Target: an NlpC/P60 family protein from Halanaerobium, possibly a single domain of it: MNPEKYLNKKYKFNGRGKGGYDCLGLVVDFLADNGVILPDTDGRIIESDWMTKDKNRLPNGLSLYCDQVNIKDKQPLDVVVFLIGGIPRHAGVLIDDYKFIHIFDNSTARISKFDKWKKRLHSIWRVR

Starting nanobody, numbered sequentially along the chain like the target: EVQLVESGGGLVQAGGSLRLSCVASGITISDDYMAWYRQPPGNERDWVATILDDETNYADSVKGRFTVSRDNAKNTLYLQMNSLEPEDTATYYCWDFDYDIWGQGTLVTVSS

The predicted pose of the binder on its target:
């Protein structure tokens, strides 16, 4: 696994690597670099859809291609989904039993300690 | 009422320092993932720093000059800004990731 390759990468809305990443774009590309294919809806513009609040879009999308994993069974390359304001809309990838890589709005990719983020954990997913 | 209120902004000469405060009420921020963002005039809001417990991260443009910290007894997030440059001119906002709430911002103007 080579998380250092991503640490200088910048955020870009709907970014999939060219010019930057959004949170899911980083997940998809990191997994692919490590031999795990998570199908992605490339080029999809996240609608400025102020009226459509699909709170579960991220975990529902993951469920099409992943099996949900109990926290005790988590392993490297599992996708972790976190709550922002109670809504599961942030994702990262476990790089070992203790840490995950992720990126959020207008920032750079970073590695965080999983135990520090448990409070906001929604779900964990493994690509089928 | 839940809110974040920033203060400590103002006019400062290049090379100077300011300390921003973000006081939370209605929530306890001690265990929350907190961030500072800034919005330069006419530009988009940019990430500055994050803190969770004692773990901190900084944007490259401020690393070594800015320090984020938290005083849990005062329920307050701080941003110490040193060696200020005109490019640091912006409205600074604090953000609580866990509650997804923003403060109203405090303006920092750095004159050359």
């Amino acid at each position: 696994m080579n998380p250092e390759k991503y640490l200088n990468k910048k955020y870009k809305f709907n970014g999939r690597g060219k010019g930057g990443y959004d949170c899911l774009g980083l997940v998809v590309d990191f997994l692919a670099d490590n031999g795990v294919i998570l199908p992605d809806t490339d080029g999809r513009i996240i609608e400025s859809d102020w009226m459509t609040k699909d709170k579960n879009r991220l975990p529902n999308g993951l469920s099409l291609y992943c099996d949900q994993v109990n926290i005790k069974d988590k392993q490297p390359l599992d996708v972790v989904v976190f709550l922002i304001g109670g809504i599961p809309r942030h994702a990262g990838v476990l790089i070992d039993d203790y840490k995950f890589i992720h990126i959020f709005d207008n920032s750079t990719a970073r590695i965080s300690k999983f135990d520090k983020w448990k409070k906001r954990l929604h779900s964990i997913w493994r690509v089928r | 009422e839940v809110q974040l209120v920033e203060s400590g902004g103002g006019l400062v000469q290049a090379g100077g320092s300011l300390r921003l405060s973000c006081v939370a009420s209605g929530i306890t921020i001690s265990d929350d993932y907190m961030a500072w963002y800034r919005q330069p005039p006419g530009n988009e809001r940019d990430w500055v720093a994050t803190i969770l417990d004692d773990e901190t991260n900084y944007a490259d443009s401020v690393k070594g000059r800015f320090t984020v910290s938290r005083d849990n007894a005062k329920n307050t997030l701080y941003l110490q800004m040193n060696s200020l440059e005109p490019e640091d001119t912006a409205t600074y906002y604090c953000w609580d990731f866990d509650y997804d709430i923003w403060g109203q911002g405090t303006l920092v103007t750095v004159s050359s």

All structures and binding outcomes here are computational estimates, and none has been measured.

## Mutant 1: Asp32→Glu + Tyr33→Trp

In the binder's CDR1, Asp32 forms a salt bridge with target Lys119, while Tyr33 rests against target Phe104 and Trp117 and hydrogen-bonds to Arg110. The binder with Asp32→Glu + Tyr33→Trp is predicted to fall far short of the starting design, which remains the incumbent. No reliable pose emerges. Both side chains grow, so crowding is plausible, but their effects cannot be separated.

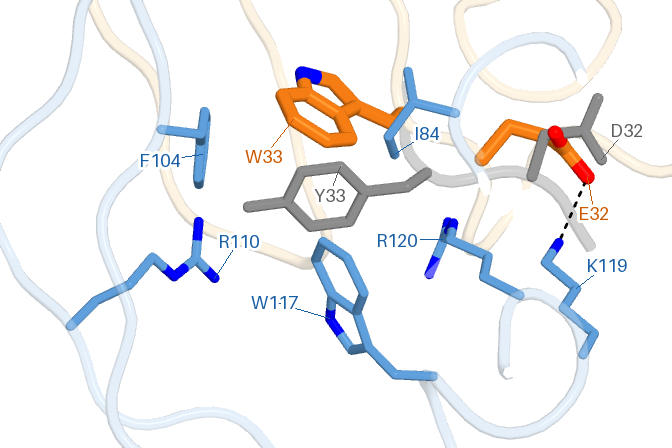
Asp32→Glu + Tyr33→Trp near target Phe104, Trp117 and Lys119, with old side chains gray, new ones orange and target residues blue. Each close-up shows one of several predicted models, with close polar atoms joined by dashes; the text follows the consensus of the predictions, so the two can differ.

## Mutant 2: Tyr33→Leu

This substitution removes the ring that meets target Phe104 and Trp117, along with the hydrogen bond to Arg110. Assessed with Leu33, the binder outperforms the incumbent in prediction and replaces it. Leucine keeps both aromatic contacts, though binder Asp98 loses its salt bridge to target Lys119. Nonpolar packing seems to matter more here than the hydrogen bond.

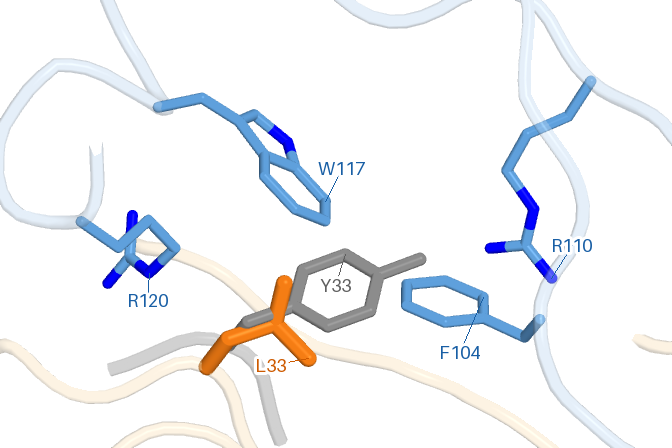
Tyr33→Leu beside target Phe104, Arg110 and Trp117.

## Mutant 3: Thr50→Asn + Leu52→Val

In CDR2, Thr50 hydrogen-bonds to target Arg110, and Leu52 lies against target Lys116 and Trp117. With Thr50→Asn + Leu52→Val in place, predicted binding falls sharply. The complex cannot be modelled with confidence. The shorter valine may not reach leucine's partners, though the pair leaves the cause open.

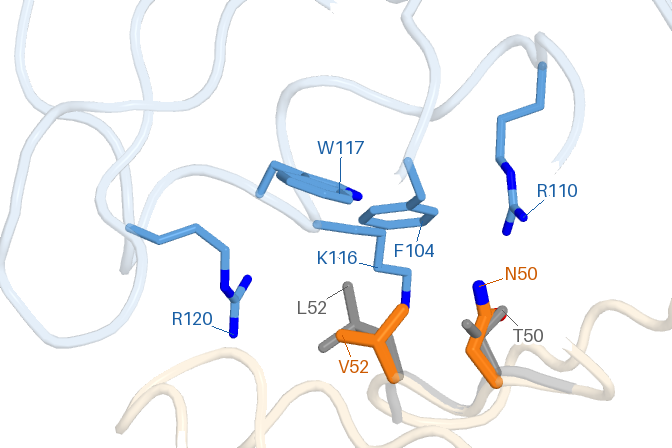
Thr50→Asn + Leu52→Val laid onto the earlier pose, near target Arg110, Lys116 and Trp117.

## Mutant 4: Asp100→Glu

Asp100 in CDR3 touches target Ile84 and pairs with Arg89. The binder with Asp100→Glu is predicted to underperform the incumbent badly. Glu100 contacts target Gly85 instead, and the pose shifts, costing framework Tyr37 and Trp47 their hydrogen bonds to target Asp105 and Asn106. The charge is unchanged, so the extra length is the likely problem.

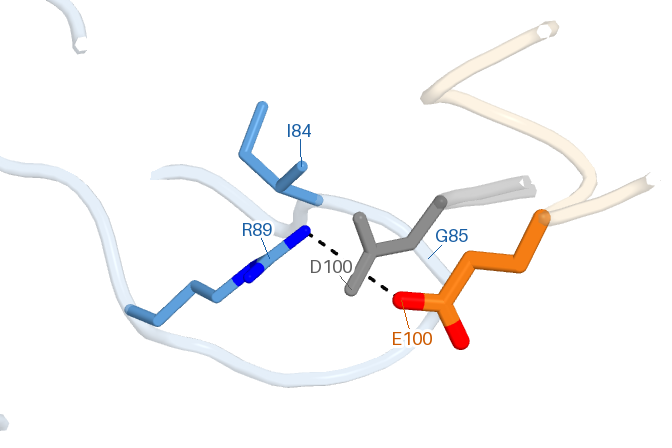
Asp100→Glu beside target Ile84, Gly85 and Arg89.

## Mutant 5: Asp31→Pro

The backbone of CDR1 Asp31 hydrogen-bonds to target Lys119 and Arg120. Assessed with Pro31, the binder does far worse than the incumbent in prediction. Proline makes no stable contact, and the framework's hydrogen bonds to the backbone of target Asp105 and Asn106 disappear. Its ring restricts the backbone and removes the amide hydrogen, either of which could upset this loop's fit.

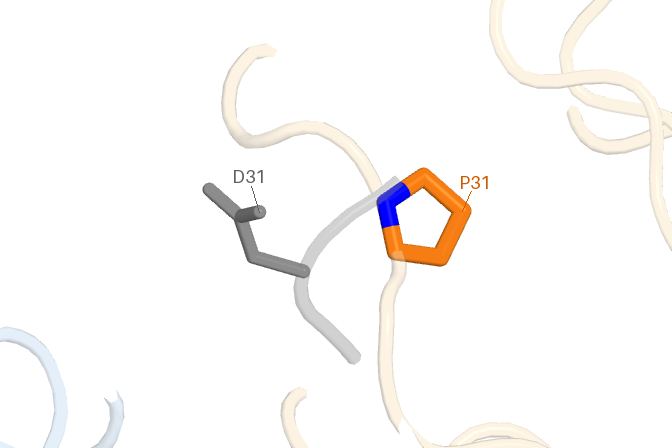
Asp31→Pro with the old binder laid onto the new pose, where no target residue is close enough to draw.

## Mutant 6: Leu52→Trp + Tyr99→Arg

Leu52 sits against target Lys116 and Trp117, whereas CDR3 Tyr99 only grazes target Gly85. With Leu52→Trp + Tyr99→Arg in place, expected binding drops steeply, and no dependable pose is found. Tryptophan may be too bulky, or arginine may be repelled by this lysine- and arginine-rich surface.

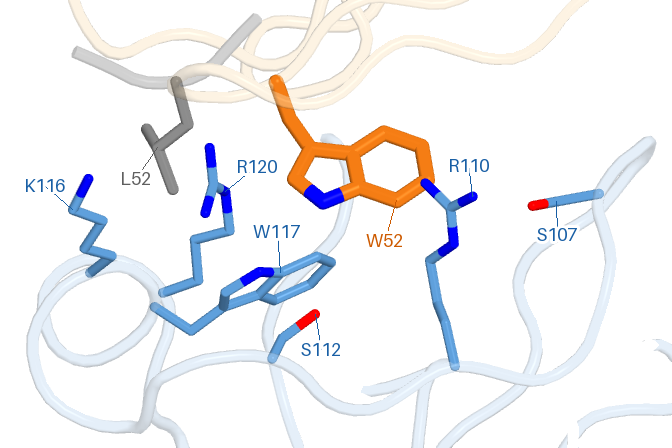
Leu52→Trp near target Arg110, Lys116 and Trp117.

## Mutant 7: Leu33→Ile + Asp98→Ile

Leu33 covers target Phe104 and Trp117. CDR3 Asp98 makes a backbone-to-backbone hydrogen bond with target Gly85 and a salt bridge with Arg120. The binder with Leu33→Ile + Asp98→Ile is predicted to trail the incumbent by a wide margin, with no credible pose. Losing the acid could account for this, although earlier branching at position 33 may contribute.

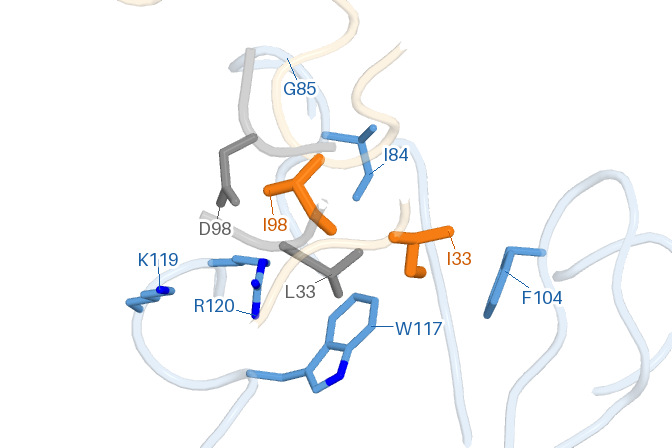
Leu33→Ile + Asp98→Ile among target Gly85, Phe104, Trp117 and Arg120.

## Mutant 8: Leu33→Glu + Leu52→Ile

Both leucines touch target Trp117, with Leu33 also reaching Phe104 and Leu52 reaching Lys116. Assessed with Glu33 and Ile52, the binder is expected to perform far below the incumbent. Its placement is uncertain. A carboxylate against two aromatic rings is probably costly, but isoleucine's different shape cannot be excluded.

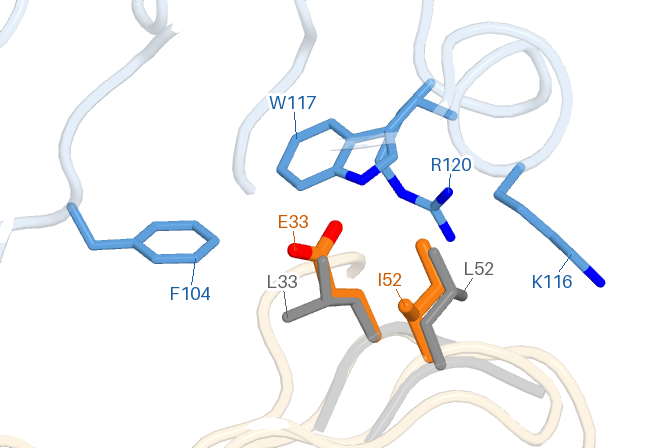
Leu33→Glu + Leu52→Ile laid onto the earlier pose, by target Phe104, Lys116 and Trp117.

## Mutant 9: Asp98→Asn

This substitution neutralizes the residue that bonds to the backbone of target Gly85 and pairs with Arg120. With Asn98 in place, predicted binding falls heavily, and no trustworthy pose remains. Asparagine is nearly the same shape as aspartate, which points to the charge as the important feature.

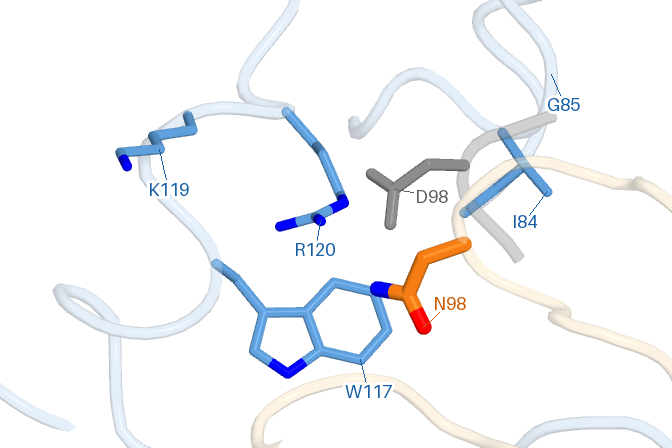
Asp98→Asn near target Gly85, Lys119 and Arg120.

## Mutant 10: Asp32→Gln

Asp32 supplies a salt bridge to target Lys119. The binder with Asp32→Gln is predicted to be much weaker than the incumbent. Glutamine still hydrogen-bonds to Lys119, and binder Asp98 gains packing against target Arg120. A longer, neutral side chain appears to be a poor substitute for the ion pair.

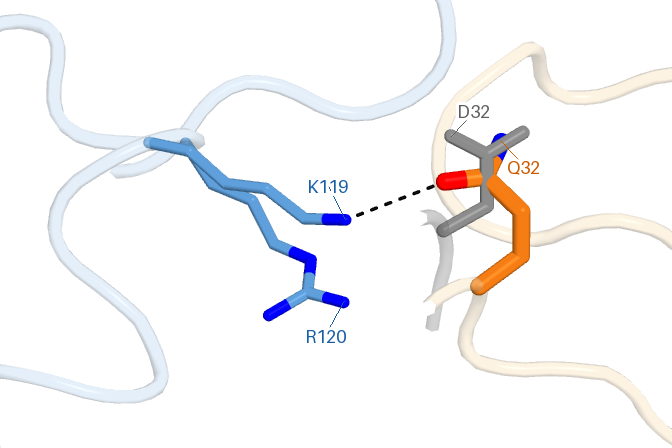
Asp32→Gln beside target Lys119 and Arg120.

## Mutant 11: Phe97→His + Asp100→Gln

CDR3 Phe97 nestles among target Ile84, His90, Phe104, Trp117 and Arg120, and its backbone bonds to that of Gly85. Asp100 meets target Ile84 and Arg89. Assessed with His97 and Gln100, the binder lags far behind the incumbent in prediction and finds no convincing pose. A more polar ring and a lost charge are both plausible causes.

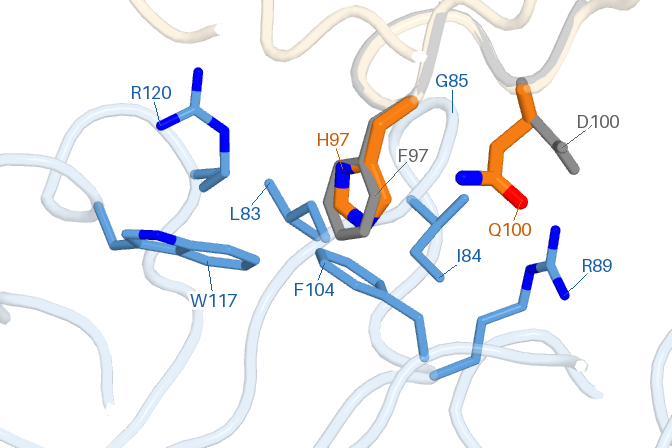
Phe97→His + Asp100→Gln laid onto the earlier pose, near target Ile84, Arg89, Phe104 and Trp117.

## Mutant 12: Asp98→Thr

A small, branched alcohol replaces the acid that engages target Gly85 and Arg120. With Thr98 in place, modelled binding declines sharply, and the pose is unresolved. As with asparagine, polarity without charge seems insufficient.

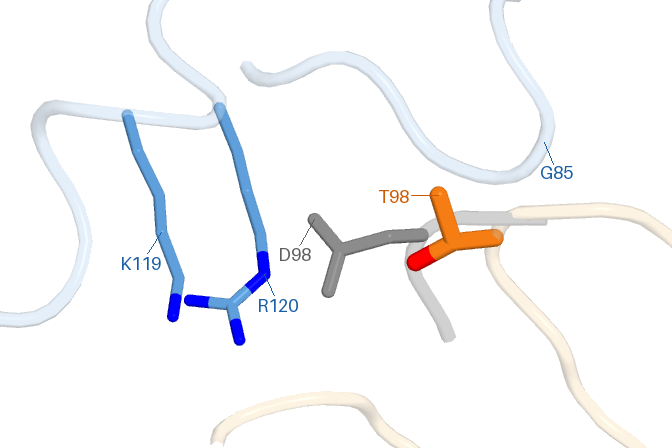
Asp98→Thr near target Gly85, Lys119 and Arg120.

## Mutant 13: Asp32→Glu

The acid paired with target Lys119 is lengthened, this time on its own. The binder with Asp32→Glu is predicted to underperform the incumbent, though less severely than with glutamine. The salt bridge survives, so the contacts do not explain the loss. Together, the two mutants suggest that charge matters and that the shorter acid fits better.

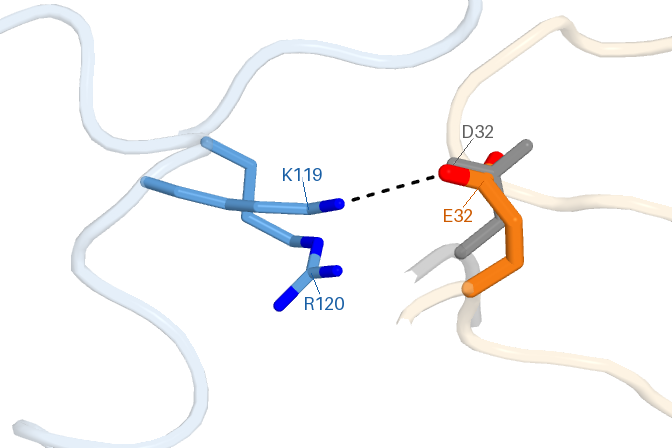
Asp32→Glu beside target Lys119 and Arg120.

## Mutant 14: Asp53→Gln

Asp53 in CDR2 forms a salt bridge with target Lys116. Assessed with Gln53, the binder is expected to do far worse than the incumbent, and it cannot be placed reliably. The missing charge is the likeliest reason, although the side chain is also longer.

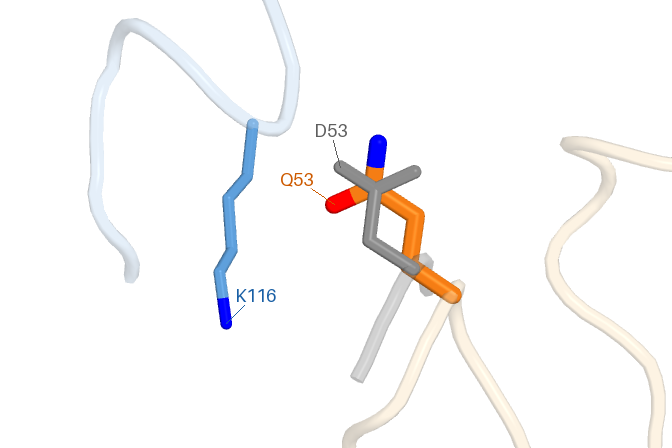
Asp53→Gln beside target Lys116.

## Mutant 15: Phe97→Tyr

This adds a hydroxyl to the ring enclosed by target Ile84, His90, Phe104, Trp117 and Arg120. With Tyr97 in place, predicted binding falls. Tyrosine keeps Ile84, Phe104 and the backbone bond to Gly85 but loses the other three partners. Binder Trp47 and Thr50 also lose hydrogen bonds to target Asn106 and Arg110, respectively. The pocket probably has little room for a hydroxyl.

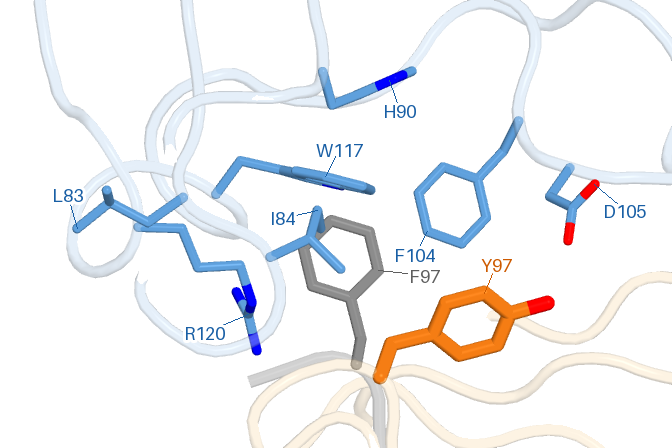
Phe97→Tyr among target Ile84, His90, Phe104, Trp117 and Arg120.

## Mutant 16: Leu33→Phe

An aromatic ring replaces the leucine lying against target Phe104 and Trp117. The binder with Leu33→Phe is predicted to outbind the incumbent and takes its place. Both contacts persist, binder Thr50 gains packing against target Arg110, and binder Asp98 recovers its salt bridge to target Lys119. Phenylalanine likely fills the space better than leucine while avoiding the starting tyrosine's hydroxyl.

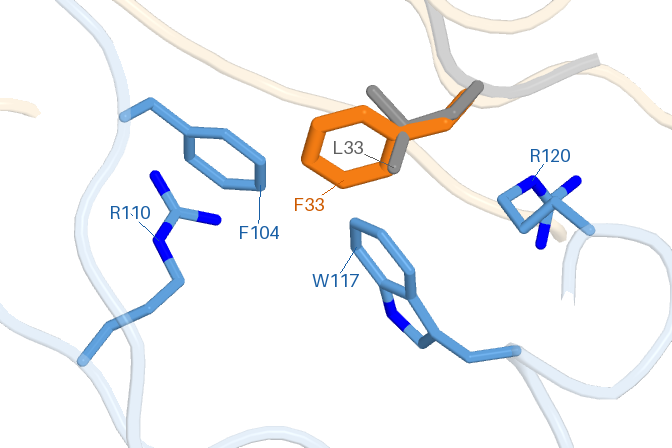
Leu33→Phe beside target Phe104, Arg110 and Trp117.

## Mutant 17: Thr50→Asn + Asn57→Asp

Thr50 both touches and hydrogen-bonds to target Arg110, which CDR2 Asn57 merely brushes. Assessed with Asn50 and Asp57, the binder outperforms the incumbent in prediction, and both substitutions carry forward. Asn50 keeps the hydrogen bond, and Asp57 remains at the margin. Elsewhere, binder Glu55 gains a salt bridge to target Lys113 and binder Asp31 settles against target Lys119, while binder Trp47 leaves Arg110.

Extra negative charge may suit this basic surface, but neither substitution can be credited alone. Asn50 is tolerated here, which makes Val52 the likelier cause in mutant 3.

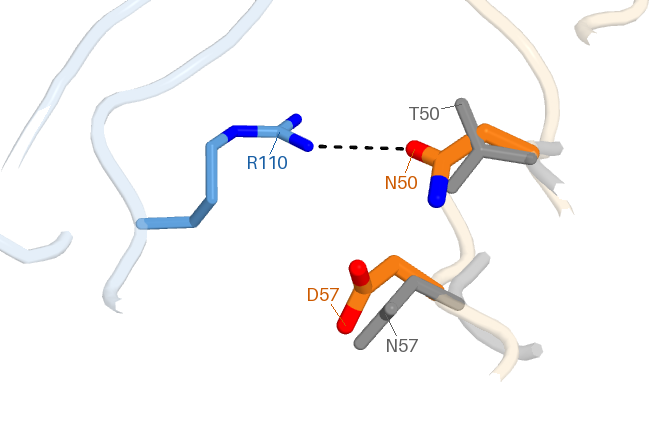
Thr50→Asn + Asn57→Asp beside target Arg110.

## Mutant 18: Asp57→Trp + Phe97→Asn

Asp57 hardly reaches target Arg110, while Phe97 fills the pocket around target Ile84, His90, Phe104, Trp117 and Arg120. With Asp57→Trp + Phe97→Asn in place, expected binding drops steeply. In a shifted pose, Trp57 contacts target Ser107, Arg110 and Trp117, but Asn97 retains only Ile84 and a hydrogen bond to the Gly85 backbone. Framework Tyr37 and Arg45 lose their hydrogen bonds to target Asp105 and Asn106. Removing the phenyl ring could be responsible, as could displacement by the tryptophan.

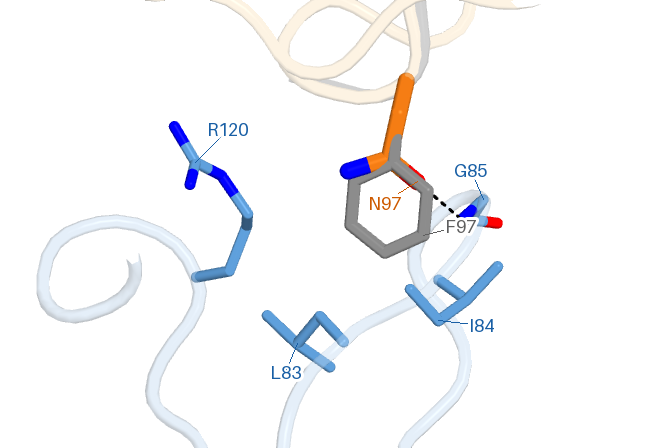
Phe97→Asn near target Ile84, Gly85 and Arg120, with the old binder laid onto the new pose.

## Mutant 19: Phe33→Leu + Leu52→Ser

Phe33 contacts target Phe104 and Trp117, and Leu52 contacts target Lys116 and Trp117. The binder with Phe33→Leu + Leu52→Ser is predicted to be far weaker than the incumbent. Leu33 keeps both partners, but Ser52 loses leucine's and only skims target Arg120. Binder Asp32 also loses its salt bridge to target Lys119. Leucine at 33 already trailed phenylalanine, and the lost packing at 52 probably deepens the drop.

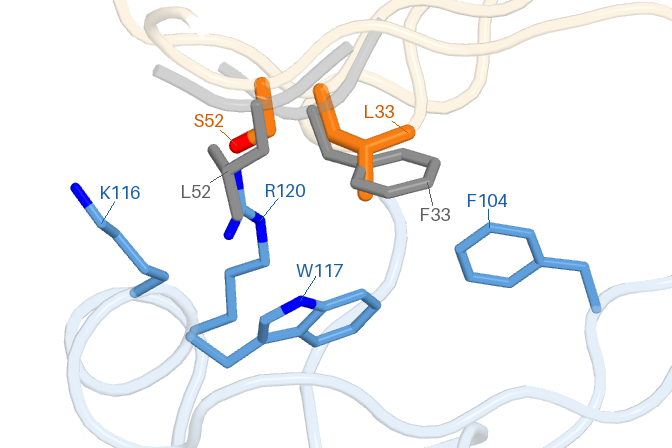
Phe33→Leu + Leu52→Ser near target Phe104, Lys116, Trp117 and Arg120.

## The final design

The best design is mutant 17, which carries Tyr33→Phe + Thr50→Asn + Asn57→Asp. It is predicted to bind far better than the starting nanobody, and its interface is modelled with confidence.

Final sequence: EVQLVESGGGLVQAGGSLRLSCVASGITISDDFMAWYRQPPGNERDWVANILDDETDYADSVKGRFTVSRDNAKNTLYLQMNSLEPEDTATYYCWDFDYDIWGQGTLVTVSS

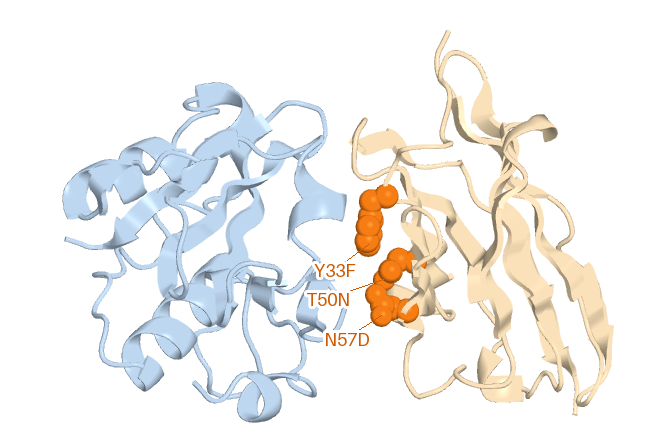
The final complex, with the target pale blue, the binder pale orange and side chains that differ from the start as orange spheres.

## What this target wants

The predictions favor a nonpolar core against target Phe104 and Trp117. At binder positions 33 and 97, phenylalanine does best of the residues tried, ahead of tyrosine at both. Leucine at 52 extends the packing to target Lys116. Every mutant that replaces it fares poorly, though each also carries a second substitution.

Around that core, the predictions favor short acids facing the target's basic residues: Asp32 with Lys119, Asp53 with Lys116, Asp98 with Lys119 and Arg120, and Asp100 with Arg89. Binder Glu55 adds an untested salt bridge to target Lys113, and the binder's Asn50 and Asp57, near target Arg110, are supported only as a pair.

The modelled pose also uses backbone bonds from binder residues 97 and 98 to target Gly85, and hydrogen bonds from framework Tyr37, Glu44, Arg45 and Trp47 to target Asp105 and Asn106. The predictions argue against disturbing these, placing proline at binder position 31, adding polar groups to the core, neutralizing the paired aspartates, or lengthening Asp32 or Asp100 to glutamate.